Q: The target is a pentatricopeptide repeat-containing protein from rosids, with this sequence: MGNRVDEAGSLWNMVLHTHSRSISKRLFSRMISLFYHHSMPDKIIEVFADMEELCVRPDENTVKKVTRAFQELGEEEKQKLVLRRYMSKWKYIHFNGE

The starting binder is a nanobody: QVQLQESGGGLVQPGGSLRLSCAASGQLLILRKMSWVRQAPGKGLEVVSDIDAYNNRTYYADSVRGRFTISRDNAKNTLYLQMNSLKPEDTAVYYCAKPPSTLLGSGEYYRGPGTQVTVSS

A model of the two together, with the target as the first chain:
């Protein structure tokens, strides 16, 4: 039995290479959730960096998983910077039901 | 849209020092491995130094080890290269660079316009 997490990571790179212009917020969120459930914080951060480069806005749950990934790596300063960038404006949107 | 802008280059005598800065906008530098690369006249690109995103590990080319120091001010989203004990062979255009993205399928470094460093008496 092969390492299915390594295979998923390789497939993820292939999909992104082939379809980078059409990658949706949902796909990013699903990949981050996959790596989150497999306790792979550095992969979460890699996917999030790609999400940012493609200008795809993360939802609240995605930001929470990314901040947990930095916490798990012991990177509290980086965790706070991600929260500052994505949570302050998002708080107002969240209060309005979105 | 990531934008990288280098500054701090100039003319300096051998043995002098310069500090290069790279201001980034549009993206958080803490999410990426970042590099300083240089191109001397008539030469290809040389990776001078790297700093990892996750663990802040640094790499230095043998030609600059002990003389150059890479650092990052995460709050200012700015990358630095402190260059001490400069030599004529350090003369080059210095670029702040992001390694090729596996997501975008490009094998090219994304880099700013560069800043000229000239070491001459």
């Amino acid at each position: 039995m092969g390492n299915r997490v390594d295979e998923a990571g390789s497939l993820w790179n292939m999909v992104l290479h082939t379809h980078s212009r059409s990658i949706s917020k949902r796909l990013f969120s699903r990949m981050i959730s996959l790596f989150y459930h497999h306790s792979m914080p550095d992969k979460i951060i890699e996917v999030f960096a790609d999400m940012e480069e493609l200008c795809v806005r993360p939802d609240e749950n995605t930001v929470k998983k990314v901040t947990r990934a930095f916490q798990e790596l012991g990177e509290e300063e980086k965790q706070k910077l991600v929260l500052r960038r994505y949570m302050s404006k998002w708080k107002y949107i969240h209060f309005n039901g979105e | 849209q990531v934008q990288l802008q280098e500054s701090g280059g100039g003319l300096v005598q051998p043995g002098g020092s310069l500090r290069l800065s790279c201001a980034a906008s549009g993206q958080l530098l803490i999410l990426r491995k970042m590099s300083w690369v240089r191109q001397a006249p008539g030469k290809g690109l040389e990776v001078v130094s790297d700093i990892d995103a996750y663990n802040n590990r640094t790499y230095y080319a043998d030609s600059v080890r002990g003389r150059f120091t890479i650092s990052r001010d995460n709050a200012k989203n700015t990358l630095y290269l402190q260059m001490n004990s400069l030599k004529p062979e350090d003369t080059a255009v210095y670029y702040c660079a992001k390694p090729p993205s596996t997501l975008l399928g490009s094998g090219e470094y994304y880099r700013g316009p560069g800043t000229q460093v000239t070491v001459s008496s």

A: All structures and changes in binding described here are computed predictions, unconfirmed by measurement.

Q: Numbering sequentially along each chain, what does p.Asn56Asp in the binder's CDR2 do?

A: Predicted affinity increases. The binder's Asn56 hydrogen-bonds to target Lys78, and the similarly sized aspartate turns this into a salt bridge. The added charge attraction probably outweighs the loss of a backbone hydrogen bond from binder Ala53 to the same lysine. This mutant becomes the parent sequence.

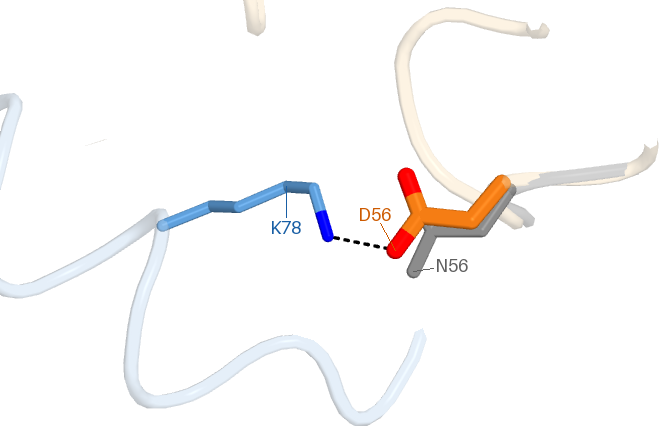
The p.Asn56Asp mutation beside target Lys78, with the old side chain gray, the new one orange and the target blue. In every panel, a dashed line is a polar contact in that particular model; only those that persist from model to model count as bonds in the text.

Q: What about p.Leu31Lys in CDR1 together with p.Thr102Phe in CDR3?

A: Predicted affinity falls sharply, and the pair is dropped. Binder Leu31 normally rests against target Phe48, Ala49, Glu52 and Phe70, whereas binder Thr102 only grazes target Glu46. The mutant cannot be placed reliably on the target. Burying a lysine in a largely hydrophobic patch is a plausible cause, but this pair alone cannot separate the two mutations.

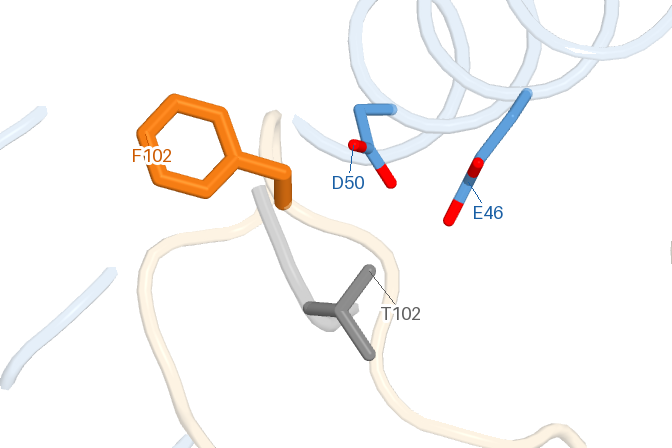
The p.Thr102Phe mutation, overlaid on the parent pose, near target Glu46 and Asp50.

Q: How does lengthening the CDR2 acid with p.Asp56Glu compare?

A: Predicted affinity is about the same. Glutamate keeps the salt bridge to target Lys78 and also lies against that residue, which suggests that the charge matters more here than the reach. The parent sequence keeps Asp56.

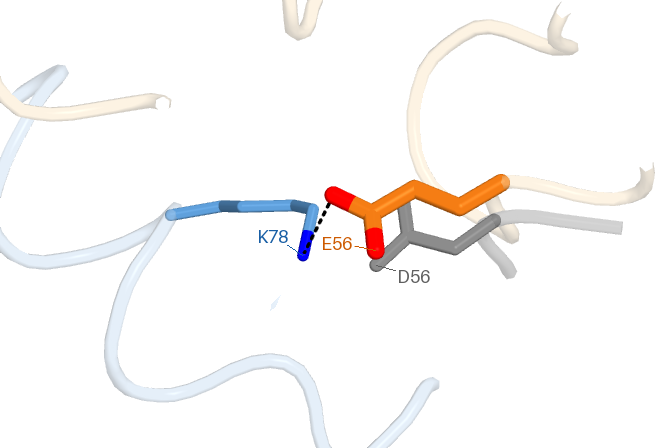
The p.Asp56Glu mutation next to target Lys78.

Q: What happens with p.Ile30Phe in CDR1?

A: The predicted effect is positive. Binder Ile30 touches target Lys78 and Leu81, and phenylalanine keeps both while reaching target Phe70 and Val82. The larger ring seems to fill this hydrophobic site on the helices more completely. Binder Gln27 also gains a hydrogen bond to target Glu53. Phe30 joins Asp56 in the parent sequence.

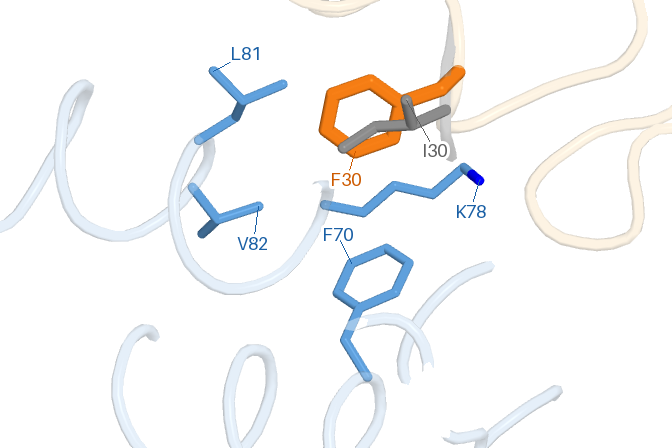
The p.Ile30Phe mutation among target Phe70, Lys78, Leu81 and Val82.

Q: And p.Gln27Lys, in the same loop?

A: It is expected to hurt badly, so Gln27 stays. The glutamine lies against target Glu52 and hydrogen-bonds to target Glu53, but with lysine no dependable bound arrangement emerges. A positive charge would seem to suit those acids, so the contacts do not explain this result.

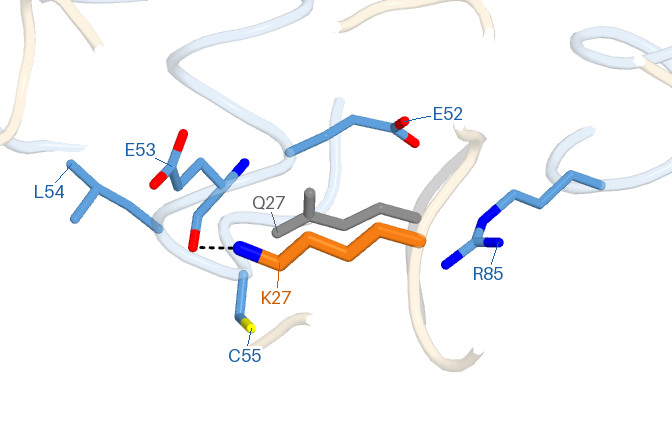
The p.Gln27Lys mutation with target Glu52, Glu53 and Arg85.

Q: What does p.Lys98Tyr do at the base of CDR3?

A: Predicted affinity decreases. Binder Lys98 forms a salt bridge with target Glu53, while tyrosine finds no lasting contact. The hydrogen bonds from binder Gln27 to target Glu53 and from binder Asn74 to target Glu77 also disappear. A neutral ring apparently cannot replace the charge pair, and Lys98 is retained.

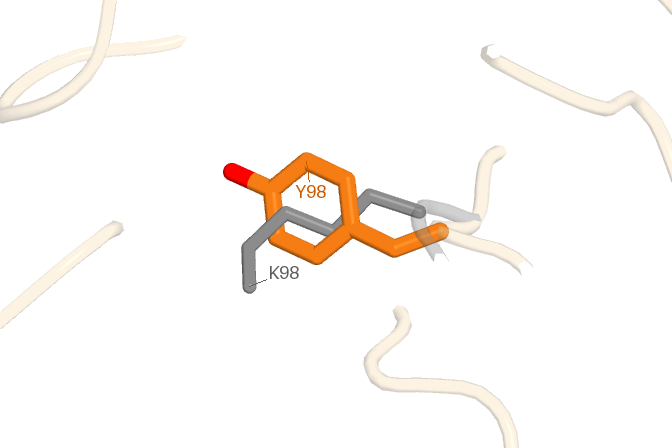
The p.Lys98Tyr mutation, with no target residue near enough to draw.

Q: Further along CDR3, how does p.Ser101Ile fare?

A: Predicted affinity rises. Serine hydrogen-bonds to target Asp50 and touches Glu53; isoleucine gives up that bond and lies across target Glu53 and Leu54. The added nonpolar contact may more than repay the loss. Other contacts move too: binder Val2 meets target Glu53, binder Gln27 switches its hydrogen bond to the backbone of target Ala49, and binder Gly26 lets go of target Arg85. Ile101 is carried forward.

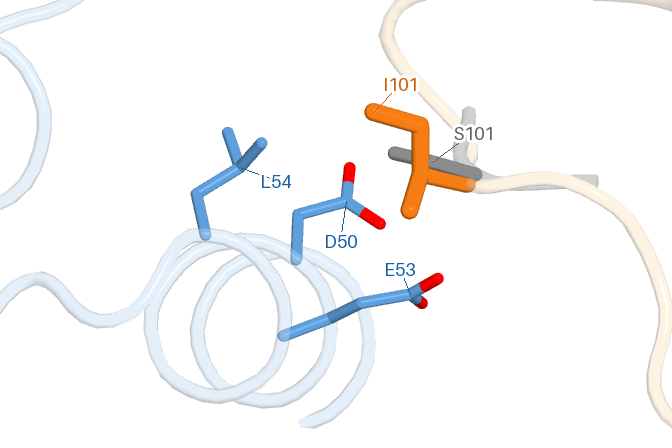
The p.Ser101Ile mutation beside target Asp50, Glu53 and Leu54.

Q: What is the effect of p.Tyr54Lys in CDR2?

A: The predicted effect is negative. Binder Tyr54 nestles against target Ile45, Phe70, Leu73 and Lys78, and its backbone hydrogen-bonds to that lysine. The mutant exchanges all this for contact and a salt bridge with target Asp42, while binder Leu103 loses touch with target Trp12. Here the new charge pair seems too little compensation, and the parent sequence is unchanged.

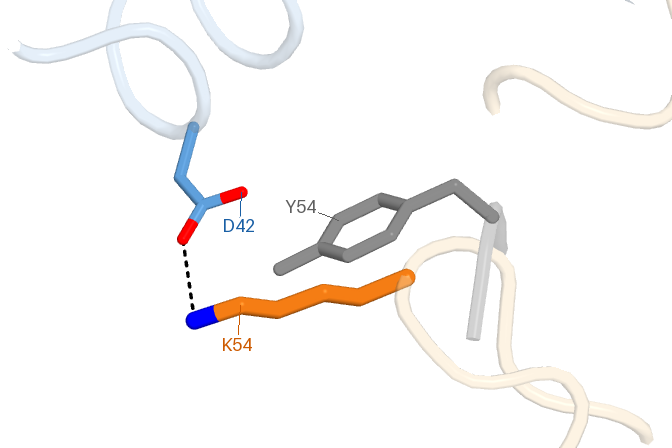
The p.Tyr54Lys mutation near target Asp42.

Q: Back in CDR1, what about p.Arg32Phe?

A: Predicted affinity decreases steeply. Binder Arg32 forms salt bridges with target Asp50 and Glu53 and donates a hydrogen bond to the backbone of target Ala49. Phenylalanine touches target Ala49 and Glu52 but can make none of those polar bonds, which probably accounts for the loss. Arg32 stays.

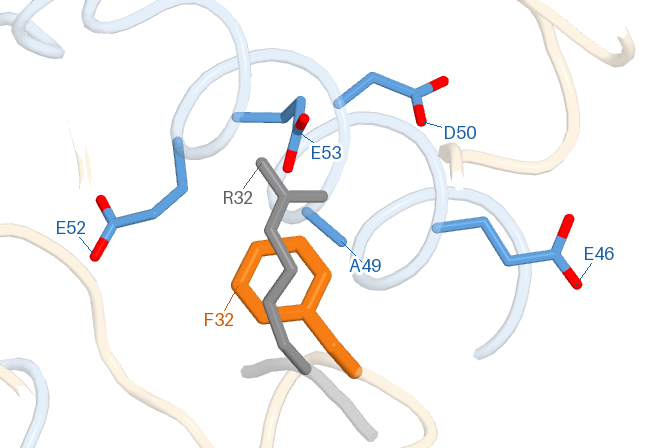
The p.Arg32Phe mutation with target Ala49, Asp50, Glu52 and Glu53.

Q: How does p.Ile101Pro in CDR3 turn out?

A: This mutation is expected to hurt. Proline keeps isoleucine's contact with target Glu53 but does not reach target Leu54, and neighboring binder Thr102 loses a hydrogen bond to target Asp50. Shorter reach and a constrained backbone could both contribute. The parent sequence keeps Ile101.

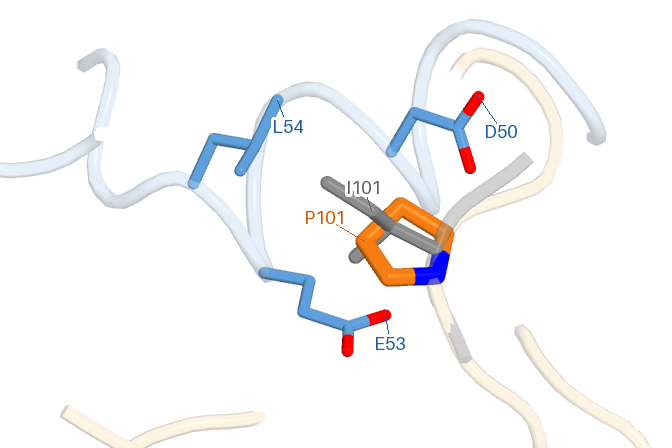
The p.Ile101Pro mutation alongside target Asp50, Glu53 and Leu54.

Q: And p.Leu103Asp, two positions along?

A: Predicted affinity falls, so the mutation is set aside. Binder Leu103 lies against target Trp12, Leu16 and Asp50, with a backbone hydrogen bond to the last. Aspartate merely brushes target His17, and the salt bridge from binder Arg32 to target Glu53 goes as well. An acid is probably a poor match for a site that combines nonpolar side chains with another acid.

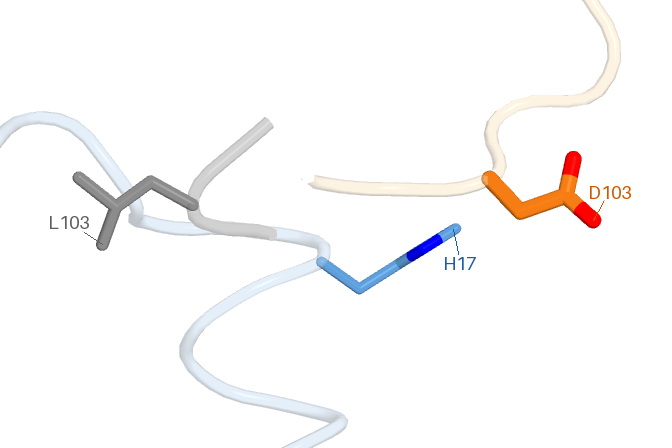
The p.Leu103Asp mutation near target His17.

Q: What does reversing a CDR1 charge with p.Arg32Asp do?

A: The predicted effect is strongly negative. Arginine pairs with target Asp50 and Glu53, whereas the aspartate mutant has no convincing docked structure. Repulsion from those acids is the likely reason, on top of the loss of arginine's bonds already seen with phenylalanine. Arg32 is kept.

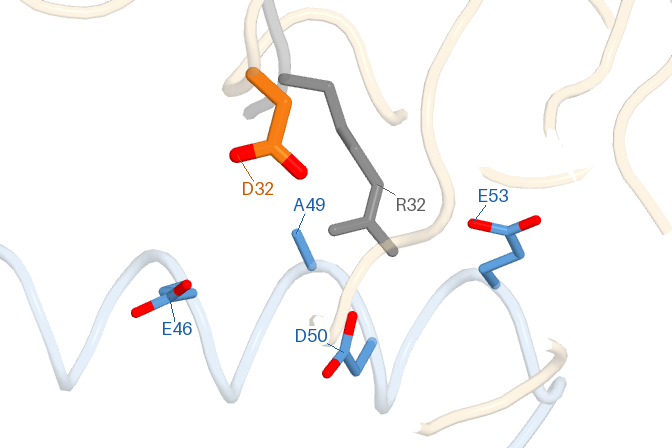
The p.Arg32Asp mutation, overlaid on the parent pose, with target Glu46, Ala49, Asp50 and Glu53.

Q: What about p.Gln27Phe, also in CDR1?

A: Predicted affinity is essentially unchanged. Glutamine touches target Glu52 and hydrogen-bonds to the backbone of target Ala49; phenylalanine instead leans on target Glu53, and the binder shifts. New hydrogen bonds form from CDR2, while binder Phe30 and Tyr54 both leave target Phe70. Gains and losses appear to cancel, and Gln27 remains.

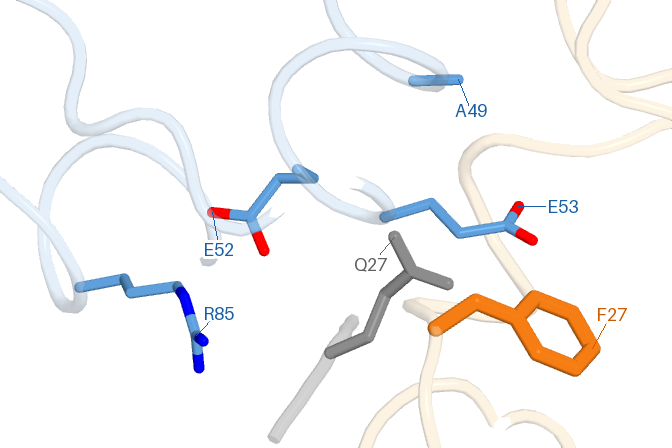
The p.Gln27Phe mutation among target Ala49, Glu52, Glu53 and Arg85.

Q: How does p.Phe30Arg in that loop compare?

A: Predicted affinity falls a long way. Binder Phe30 sits among target Phe70, Lys78, Leu81 and Val82, and the arginine mutant yields no trustworthy complex. A positive charge probably suits neither the hydrophobic residues nor the nearby lysine. The mutation is not kept.

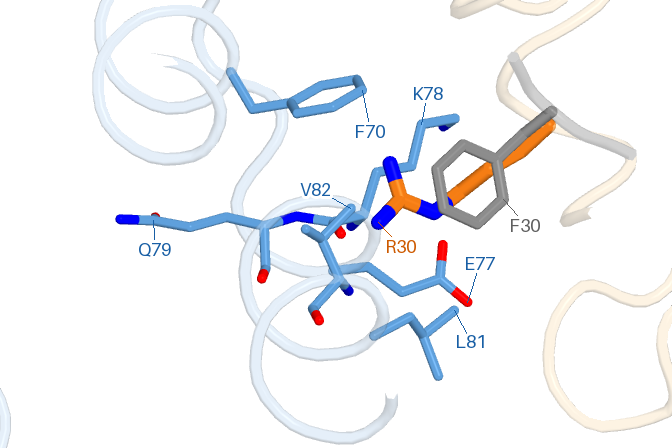
The p.Phe30Arg mutation, overlaid on the parent pose, with target Phe70, Lys78, Leu81 and Val82.

Q: What does p.Thr102Phe in CDR3 do by itself?

A: The predicted effect is roughly neutral, and Thr102 stays. Threonine's side chain hydrogen-bonds to target Glu46 and Asp50. Phenylalanine loses those bonds but rests on target Glu46 and Val47 and keeps the backbone bond to Asp50, apparently an even trade. This points to p.Leu31Lys as the harmful half of the earlier pair, although the parent sequence has changed since then.

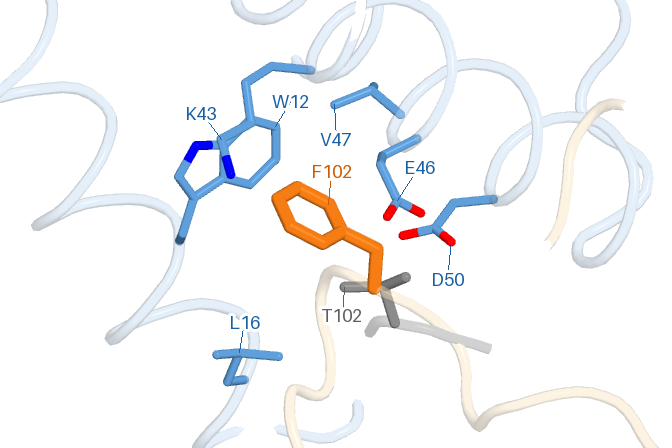
The p.Thr102Phe mutation beside target Glu46, Val47 and Asp50.

Q: What happens with a larger ring in CDR1, p.Phe30Trp?

A: It is expected to hurt a great deal. Like phenylalanine, tryptophan touches target Phe70, Lys78, Leu81 and Val82, and it adds a backbone hydrogen bond to Lys78. However, the binder moves: its Gln27 loses hold of target Ala49 and Glu52, and its Leu28 loses a backbone hydrogen bond to Glu52. The bulkier ring may lever the rest of the loop out of place. Phe30 is retained.

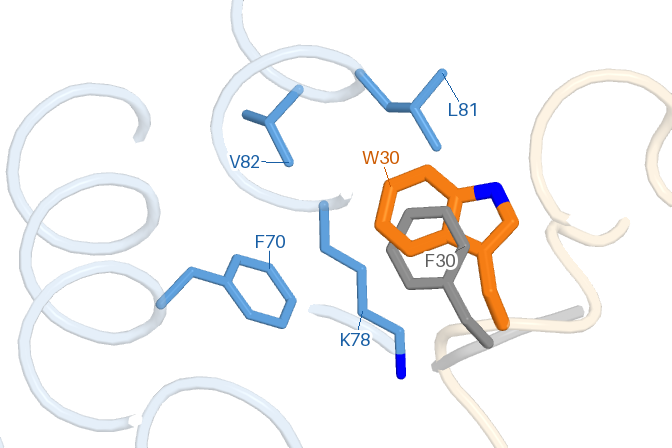
The p.Phe30Trp mutation among target Phe70, Lys78, Leu81 and Val82.

Q: What about p.Tyr54Glu in CDR2 combined with p.Gly105Asn in CDR3?

A: Predicted affinity decreases greatly, and neither is adopted. Tyrosine's broad hydrophobic contact gives way to a glutamate against target Asp42, bringing like charges together. Binder position 105 has no persistent target contact as glycine or asparagine. The glutamate is the more obvious suspect, but replacing a glycine can also alter a loop's shape.

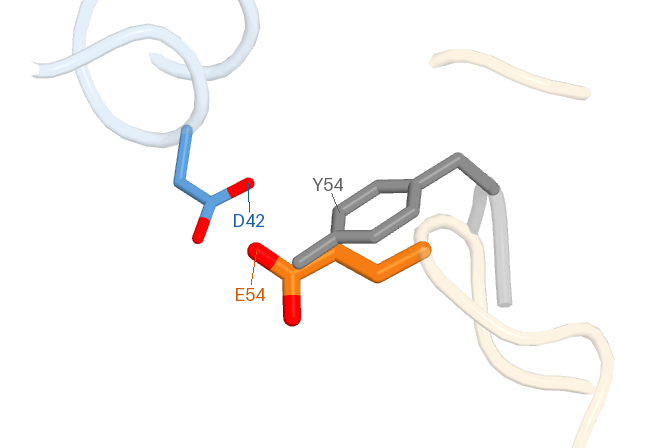
The p.Tyr54Glu mutation next to target Asp42.

Q: And p.Tyr54Lys in CDR2 combined with p.Leu103His in CDR3?

A: Together they are expected to help, and both enter the parent sequence. Binder Lys54 again trades tyrosine's contacts for a salt bridge with target Asp42. Binder His103 gives up leucine's contacts with target Trp12 and Leu16 but lies against target Asp50 and hydrogen-bonds to it through its side chain. Binder Leu104 gains contact with target Asp50 and Glu53, and binder Gly26 regains its bond to target Arg85, though binder Arg32 loses its bridge to Glu53.

Since p.Tyr54Lys alone lowers predicted affinity, histidine makes the difference in this background, perhaps by reseating CDR3. Whether it would do as well with Tyr54 is unknown.

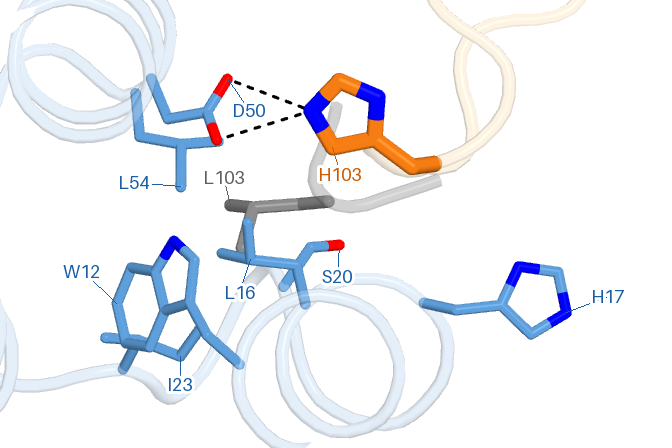
The p.Leu103His mutation with target Trp12, Leu16, His17 and Asp50.

Q: How does p.Arg32Tyr in CDR1 fare with p.Leu104Thr in CDR3?

A: Predicted affinity falls. Tyrosine keeps arginine's hydrogen bond to the backbone of target Ala49 and adds one to target Glu53, but loses the salt bridge with target Asp50. Threonine touches target His17 in place of leucine's contacts with target Asp50, Glu53 and Leu54. Binder Ile101 picks up some of that surface, apparently not enough. Either mutation could be responsible, and neither is kept.

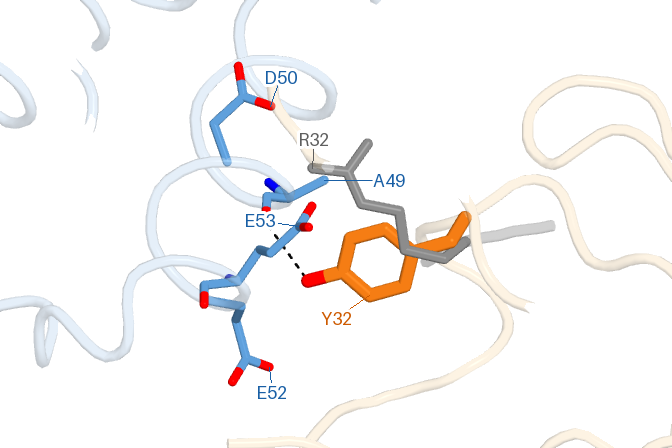
The p.Arg32Tyr mutation near target Ala49, Asp50, Glu52 and Glu53.

Q: Which sequence ranks highest overall?

A: It is the mutant carrying p.Ile30Phe, p.Tyr54Lys, p.Asn56Asp, p.Ser101Ile and p.Leu103His. Its predicted affinity is far above that of the starting binder, and its interface is modelled with confidence. Its sequence is: QVQLQESGGGLVQPGGSLRLSCAASGQLLFLRKMSWVRQAPGKGLEVVSDIDAKNDRTYYADSVRGRFTISRDNAKNTLYLQMNSLKPEDTAVYYCAKPPITHLGSGEYYRGPGTQVTVSS

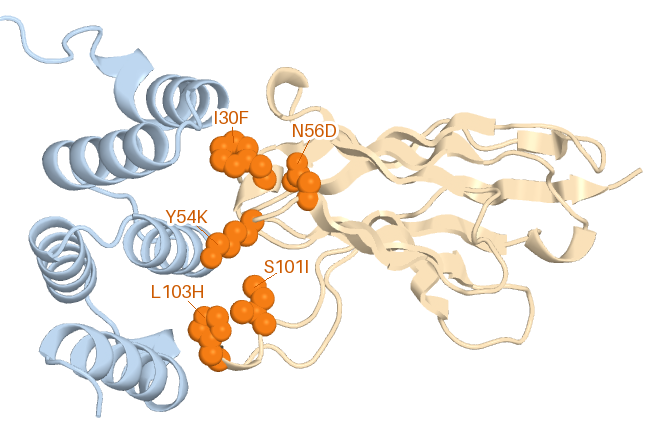
The whole final complex, with the target pale blue, the binder pale orange and the side chains that differ from the start as orange spheres.

Q: What does this target want from a binder?

A: The predictions favor a CDR1 that covers the target's hydrophobic surface with side chains of the right size. Binder Leu28 meets target Val82 and Arg85, binder Phe30 meets target Phe70, Lys78 and Leu81, and binder Leu31 meets target Phe48 and Ala49. At position 30, phenylalanine is preferred to isoleucine and strongly preferred to tryptophan or arginine.

They also favor positive charges and hydrogen-bonding groups facing the acidic helix. Binder Arg32 and His103 engage target Asp50, and binder Lys98 pairs with target Glu53, with the binder's nonpolar Ile101 and Leu104 alongside. In CDR2, either acid suits position 56, although the salt bridge to target Lys78 is absent from the final model. Binder Lys54 pairs with target Asp42 but is favored only in the mutant that also has His103.

The predictions argue against removing the binder's positive charge at 32 or 98, and against lysine at 27, proline at 101 or aspartate at 103. Lysine at 31 and glutamate at 54 are probably also best avoided, though each appears only with a second mutation.